Student: Which surface of the target does this antibody Fv cover?

Tutor: A patch of strands and loops, mixing charged and aromatic side chains, on a Bacillus YopX protein domain-containing protein. All structures and outcomes here are predictions, with no measurements behind them.

Student: The target is: MRDKNGNTVELGNTIRFDEDHFGVGRERTVVTRFDGELGFEAYPNKSKEVIGLKHWQDEFEIVS

The starting antibody is: VH: EVQLQQSGPGLVKPSQTLSLTCAISGDSLSSSNSILNWIRQSPSRGLEWLGRTPNDDDDTNDYAVSVKSRITINPDTSKNQFSLQLNSVTPEDTAVYYCARVPAFDRDPGEKRRKDVWGQGTMVTVSS VL: QAVVTQPASVSGSPGQSITISCTGTSSDPRIGYAISWYQQHPGKAPKLIIYEVDRRPSGISYRFSGSKSGNTASLTISGLQAEDEANYYCSSRRKTISFGGGTKVTVL

Predicted structure:
């Protein structure tokens, strides 16, 4: 899994999306989801919804 | 097997409140996989997502913009049910209403989340 | 305000492959990130066949596949069968969920 700049994405990274797709900010922490893949919470900190990163790689970059 | 059973009146007068209930069997509403939705369908609008059970403390995106001022969706874990209330209905709200569990991408694994579940649908007509 | 656009109809012969498109509008060209596809036969509730662009729920035939390229997501039905004749809807997930207008698939 790589970000839009080709950098390897790891669990616990902070990523920033190009746009605020969910109306609650552009930054997320990379987590694992039920299928073992890397994802992110749709809403930071309390979301039951975790979205997979596979189809977002052109839309985010690692920031920390 | 998880099933969703809908109930509620099929005829509602304009300006009244449309109220529907969806009962869950074969699973618990309190389980971590229960993001549950109301979706409606009419010939003129096709499929329209209305909203979902609360996902977290932030409800900004729990409801479709088109109905956000008029809609409430409430889970009731003690009855293993969730409800839809749509206030101030007009004939434009005439539709078949579905409750549904679409893929919940939560953190807990389980075979139940690999398959969507839909209620049987309730035809609601808004007319005088 | 429709976020995604589908063709009204697509047809194919038994055994062929067909593809249904789901395209973002000029006002929201970034479709393809959280796309789902639903099949609906007359008088029935919709049924999820693809989610997150290309993932099949448990029990969905491998004949159904999803993809995206640029601003367009696609559902492909290979080995077309009579039972595939239905309406097909894409949906896009952003702040909220929006459905496309639906595509009627006819098996000739």
């Amino acid at each position: 899994m790589r970000d839009k700049n080709g950098n390897t994405v790891e669990l616990g990274n902070t990523i920033r999306f190009d746009e605020d797709h969910f109306g609650v900010g552009r930054e997320r922490t990379v987590v694992t989801r039920f299928d073992g893949e890397l994802g992110f919470e749709a809403y930071p900190n309390k979301s039951k919804e975790v979205i997979g990163l596979k189809h977002w790689q052109d839309e985010f970059e690692i920031v920390s | 097997e998880v099933q969703l059973q809908q109930s509620g009146p099929g005829l509602v007068k304009p300006s009244q409140t449309l109220s529907l209930t969806c009962a869950i069997s074969g699973d618990s509403l309190s389980s971590s996989n229960s993001i549950l939705n109301w979706i409606r369908q009419s010939p003129s609008r096709g499929l329209e997502w209305l909203g979902r059970t609360p996902n977290d403390d932030d409800d900004t995106n729990d409801y479709a913009v088109s109905v956000k001022s008029r809609i409430t969706i409430n889970p009731d874990t003690s009855k293993n049910q969730f409800s839809l209330q749509l206030n101030s209905v007009t004939p434009e709200d005439t539709a078949v209403y579905y409750c549904a569990r679409v893929p919940a991408f939560d953190r807990d694994p389980g075979e139940k989340r690999r398959k969507d579940v839909w209620g049987q649908g309730t035809m609601v007509t808004v007319s005088s | 305000q429709a976020v995604v656009t589908q063709p009204a109809s697509v047809s194919g012969s038994p055994g062929q492959s067909i593809t249904i498109s789901c395209t973002g509008t000029s006002s929201d060209p970034r479709i393809g990130y959280a796309i789902s596809w639903y099949q609906q036969h007359p008088g029935k509730a919709p049924k999820l066949i693809i989610y997150e662009v290309d993932r099949r729920p448990s029990g969905i035939s491998y004949r159904f596949s999803g993809s995206k390229s640029g601003n367009t997501a696609s559902l492909t039905i290979s080995g077309l069968q009579a039972e595939d004749e239905a309406n097909y809807y894409c949906s896009s997930r952003r702040k909220t969920i929006s459905f496309g207008g639906g595509t009627k698939v006819t098996v000739l």

Tutor: Numbering runs sequentially along each chain. We'll mark antibody residues heavy or light; the rest are the target's. The best design so far is our reference.

Student: Light Glu52 salt-bridges Arg33 and hydrogen-bonds to Gly52's backbone. How does mutating it to Ile stack up?

Tutor: Far behind in predicted binding. No reliable pose emerges, but a hydrocarbon side chain could make neither bond.

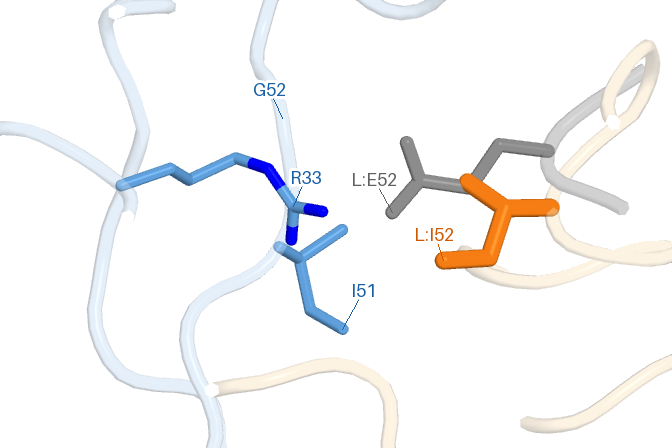
Light Glu52 to Ile near Arg33 and Gly52, with old side chain gray, new orange and target blue. The close-ups each come from a single predicted structure, whose polar contacts are dashed; the text follows the consensus of the predictions, so the two can differ.

Student: Heavy Ile35 grazes Glu49, while heavy Arg107 pairs with Glu41 and rests on Val50. Do Ile35 to Val and Arg107 to Thr improve the fit?

Tutor: No, modelled binding worsens. The valine loses contact and the threonine meets Glu49. Losing the Glu41 bridge, plus light Arg30's to Glu19, may explain it.

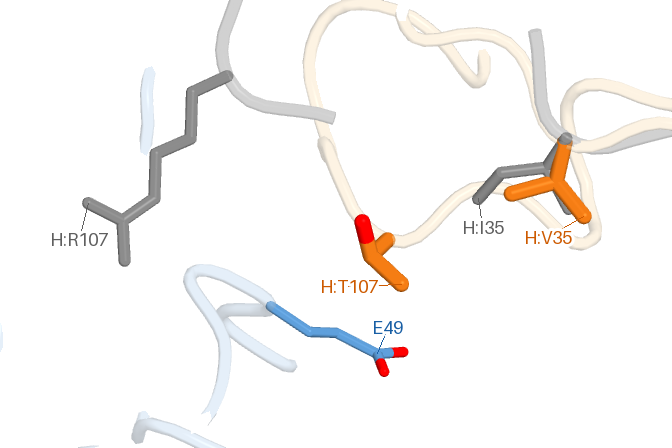
Heavy Arg107 to Thr and Ile35 to Val, with Glu49.

Student: Would heavy Ser32 to Asp, heavy Asp108 to Asn, light Glu52 to Tyr and light Asp54 to Glu hurt?

Tutor: The first has no steady contact, the second skims Phe34, and the light pair holds Arg33, Gly52, Lys54 and His55. Yes, predicted binding suffers. The pose is uncertain, though replacing light Glu52 is again a suspect.

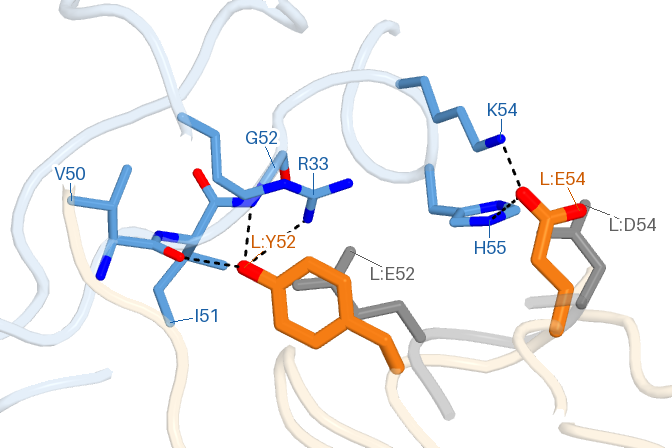
Light Glu52 to Tyr and Asp54 to Glu, with Arg33, Lys54 and His55.

Student: How about heavy Asp58 to Thr, heavy Arg113 to Trp, light Arg55 to Lys and light Lys95 to Thr?

Tutor: Neither heavy residue has a steady partner; light Arg55 bridges Asp35 and Glu37, and light Lys95 touches Phe22. The mutant computes as roughly level. Light Lys55 keeps only Glu37, light Thr95 bonds backbones with His21, heavy Trp113 brushes Phe34, and light Arg94 gains Glu19. Gains may offset losses; the reference stays.

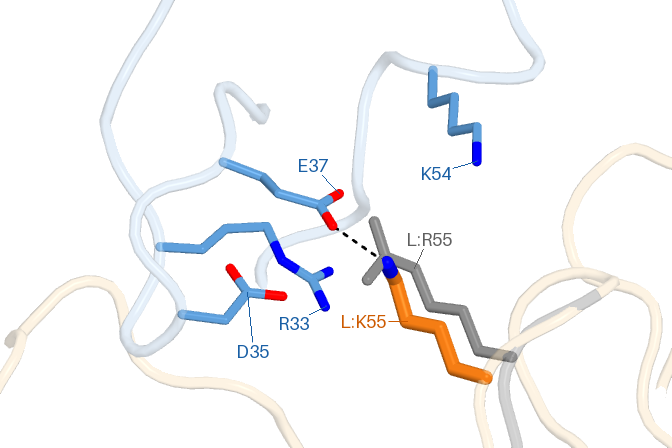
Light Arg55 to Lys, with Asp35 and Glu37.

Student: Does heavy Arg113 to Lys alone help, at that noncontacting position?

Tutor: No, expected binding is about unchanged, probably because lysine finds no partner either.

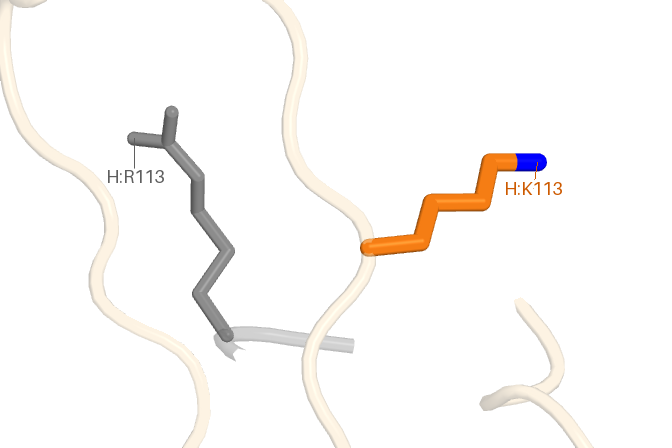
Heavy Arg113 to Lys, with no target residue nearby.

Student: Is it harmful to combine that with heavy Arg107 to Lys, light Val53 to Pro and light Arg55 to Pro?

Tutor: Light Val53 rests on His55, and those two arginines bridge Glu41, Asp35 and Glu37. Yes, it likely hurts. With no dependable pose, I can only suspect lost bridges and a loop distorted by prolines.

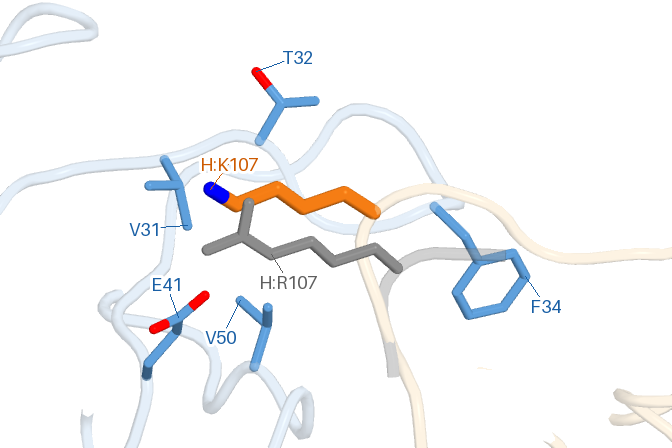
Heavy Arg107 to Lys, with Glu41 and Val50.

Student: Light Arg94 hydrogen-bonds to His21. Where does light Arg94 to Gln rank, with the acid-pairing light Arg55 changed to Lys?

Tutor: Behind, by prediction. The lysine keeps Glu37, while the glutamine only skims His21, Phe22 and Tyr43. That lysine appeared in a level mutant, so suspicion leans toward the glutamine.

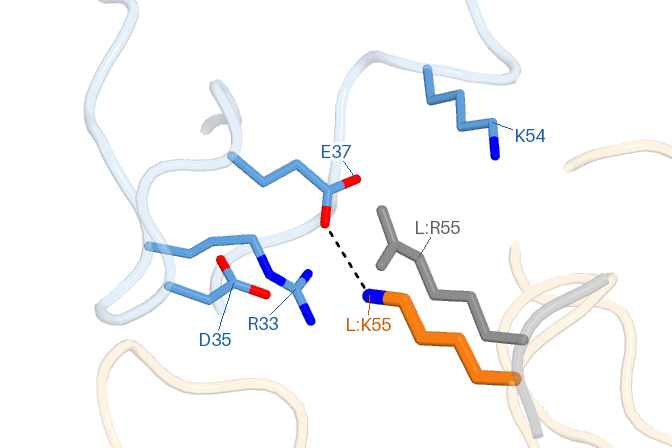
Light Arg55 to Lys, with Arg33 and Glu37.

Student: Heavy Asp106 lies against Lys48, and heavy Pro109 grazes Phe34. Do Asp106 to Asn and Pro109 to Glu improve complementarity?

Tutor: Yes, predicted binding improves, and both enter the reference. Their own contacts are unchanged and don't explain it. Elsewhere, heavy Phe105 gains Arg33, light Tyr33 gains Phe17, and light Lys68 gains Trp56.

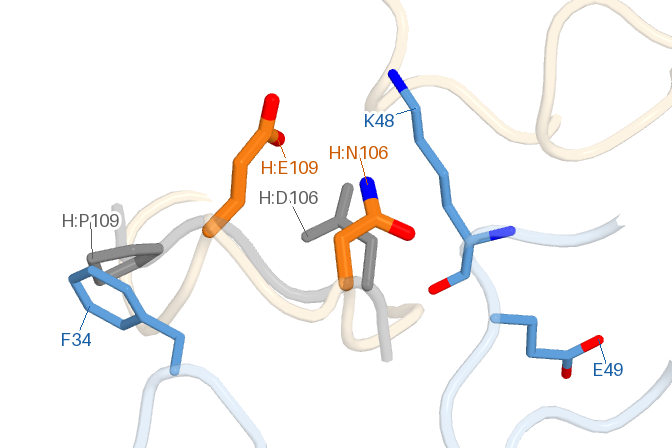
Heavy Asp106 to Asn and Pro109 to Glu, with Phe34 and Lys48.

Student: Light Asp54 bridges Lys54 and hydrogen-bonds to His55. Would changing it to His hurt?

Tutor: Yes, it likely does. Histidine touches both and keeps the hydrogen bond, suggesting the negative charge is what counts.

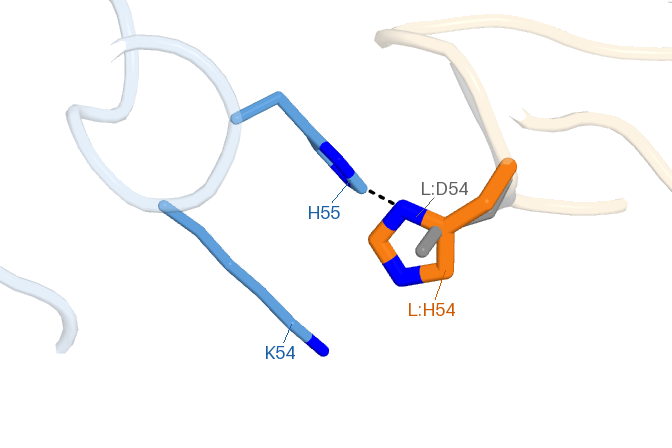
Light Asp54 to His, with Lys54 and His55.

Student: How do heavy Ala104 to Leu, heavy Phe105 to Gly, heavy Gly110 to Glu and light Tyr33 to Ser compare?

Tutor: The alanine lacks steady contact, the phenylalanine meets Arg33 and Val50, the glycine brushes Phe34, and the tyrosine sits among Phe17, His21, Phe22, Ile51 and Trp56. This mutant is predicted ahead and becomes the reference.

In a shifted pose, heavy Leu104 packs against Tyr43 and Ile51, and light Ser33 hydrogen-bonds to Glu59 and His55's backbone. Heavy Gly105 and Glu110 make little contact. Redistributed bulk may seat the antibody better, but no mutation is isolated.

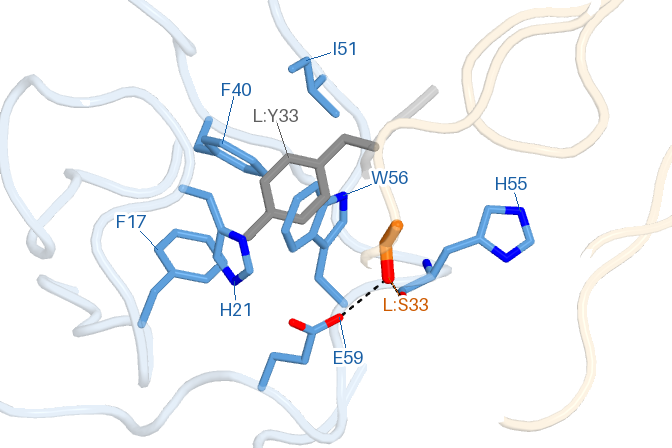
Light Tyr33 to Ser, with His55, Trp56 and Glu59.

Student: Heavy Arg52 hydrogen-bonds to Tyr43. Does heavy Arg52 to Tyr help, together with light Ser33 to Phe beside His55?

Tutor: No, computed binding worsens. The tyrosine loses contact, while the phenylalanine enters the aromatic cluster and the pose moves. Added packing apparently cannot repay the lost hydrogen bonds.

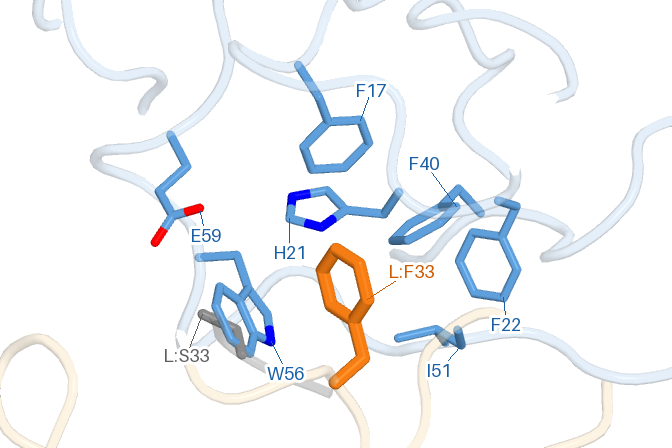
Light Ser33 to Phe, with Phe17, Phe22 and Trp56.

Student: Heavy Ile35 now touches Tyr43, Lys46 and Ser47, and light Val53 touches His55. Would mutating both to Asp hurt?

Tutor: Yes, badly, in the prediction. The pose shifts, heavy Asp35 disengages and light Asp53 scarcely reaches His55. Charge probably suits one or both packing sites poorly.

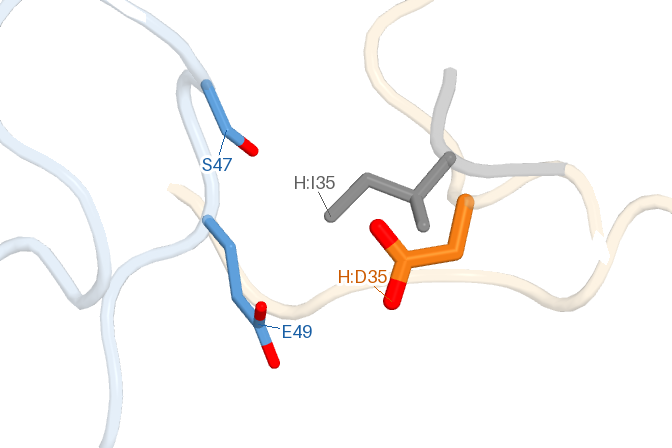
Heavy Ile35 to Asp, with Ser47 and Glu49.

Student: Heavy Glu109 only brushes Phe34. How does Glu109 to Val fare?

Tutor: It is modelled behind. Valine packs against Phe34, but heavy Arg107 loses its backbone bond there and heavy Asp57 its bond to Asn45, perhaps the greater cost.

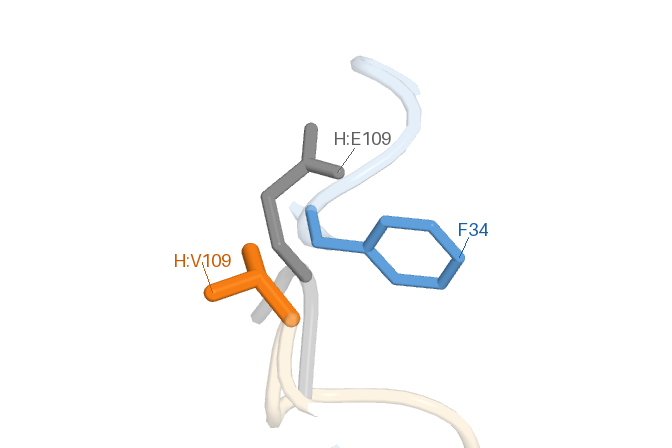
Heavy Glu109 to Val, with Phe34.

Student: Heavy Asn55 rests on Lys46. Does Asn55 to Asp improve the interface?

Tutor: Yes, predicted binding improves, giving a new reference. The pose shifts, and aspartate hydrogen-bonds to Ser47 and the backbones of Lys48 and Glu49, while heavy Arg52 regains a bridge to Glu49. These plausibly outweigh the aspartate's repulsion from Glu49 and heavy Ile35's lost packing.

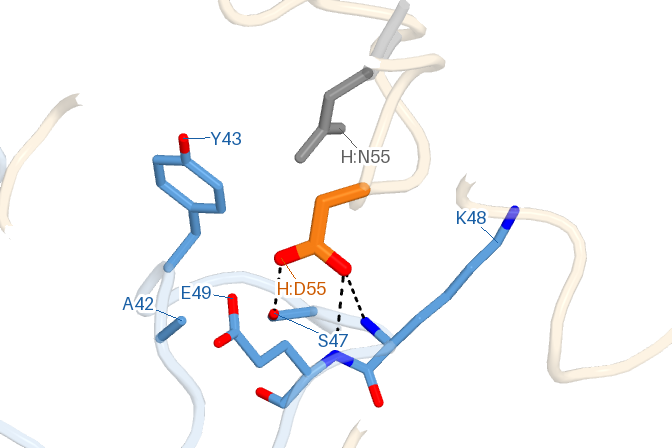
Heavy Asn55 to Asp, with Ser47, Lys48 and Glu49.

Student: Would heavy Ile35 to Ala, heavy Asn106 to Lys, heavy Arg107 to Lys and light Lys95 to Arg do harm?

Tutor: The first and last make only glancing contacts; the middle two bond to Phe34's backbone, and the arginine bridges Glu41. Yes, expected binding falls sharply. Heavy Lys107 lacks that bridge, heavy Lys106 meets Lys48, and light Arg95 nears Lys46. Lost pairing and like charges may share the blame.

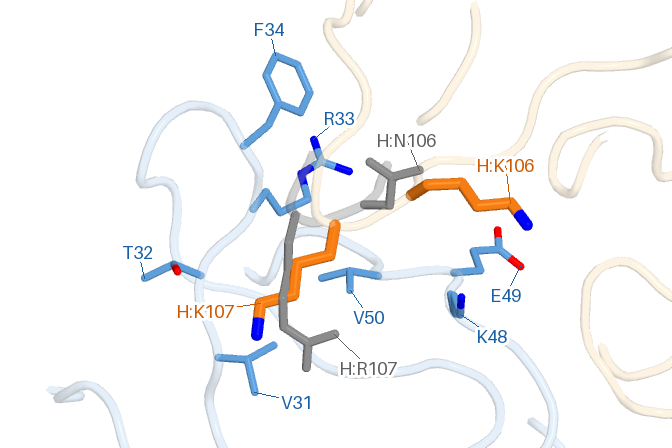
Heavy Arg107 to Lys and Asn106 to Lys, with Phe34, Lys48 and Val50.

Student: Which design is best overall?

Tutor: The one carrying heavy Asp55, Leu104, Gly105, Asn106, Glu109 and Glu110 with light Ser33, predicted to bind far better than the start: VH: EVQLQQSGPGLVKPSQTLSLTCAISGDSLSSSNSILNWIRQSPSRGLEWLGRTPDDDDDTNDYAVSVKSRITINPDTSKNQFSLQLNSVTPEDTAVYYCARVPLGNRDEEEKRRKDVWGQGTMVTVSS VL: QAVVTQPASVSGSPGQSITISCTGTSSDPRIGSAISWYQQHPGKAPKLIIYEVDRRPSGISYRFSGSKSGNTASLTISGLQAEDEANYYCSSRRKTISFGGGTKVTVL

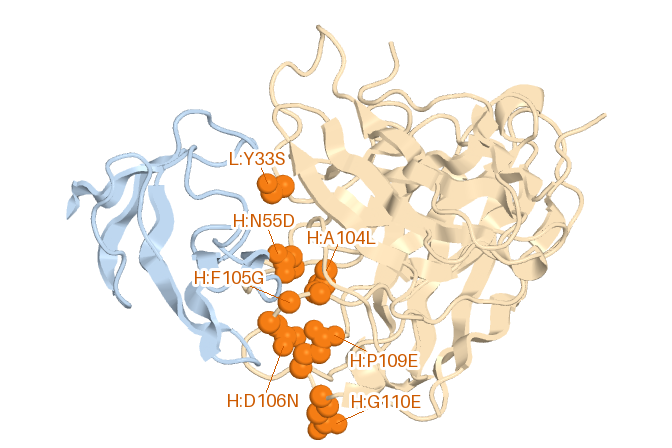
The final complex, target pale blue and antibody pale orange, with mutated side chains as orange spheres.

Student: So what does this target want?

Tutor: The predictions favor matched charges: light Glu52 and Asp54 facing Arg33 and Lys54, and, on less direct evidence, heavy Arg52 and Arg107 facing Glu49 and Glu41. They favor heavy Asp55 hydrogen-bonding to the Ser47 loop, and heavy residues 105 to 107 bonding through their backbone to Val50 and Phe34. Small, polar light Ser33 and hydrophobic heavy Leu104 do well in combination, alongside light Val53 against His55. They disfavor removing those salt bridges, crowding the target's lysines with positive charge, and trading hydrogen bonds for extra hydrophobic contact.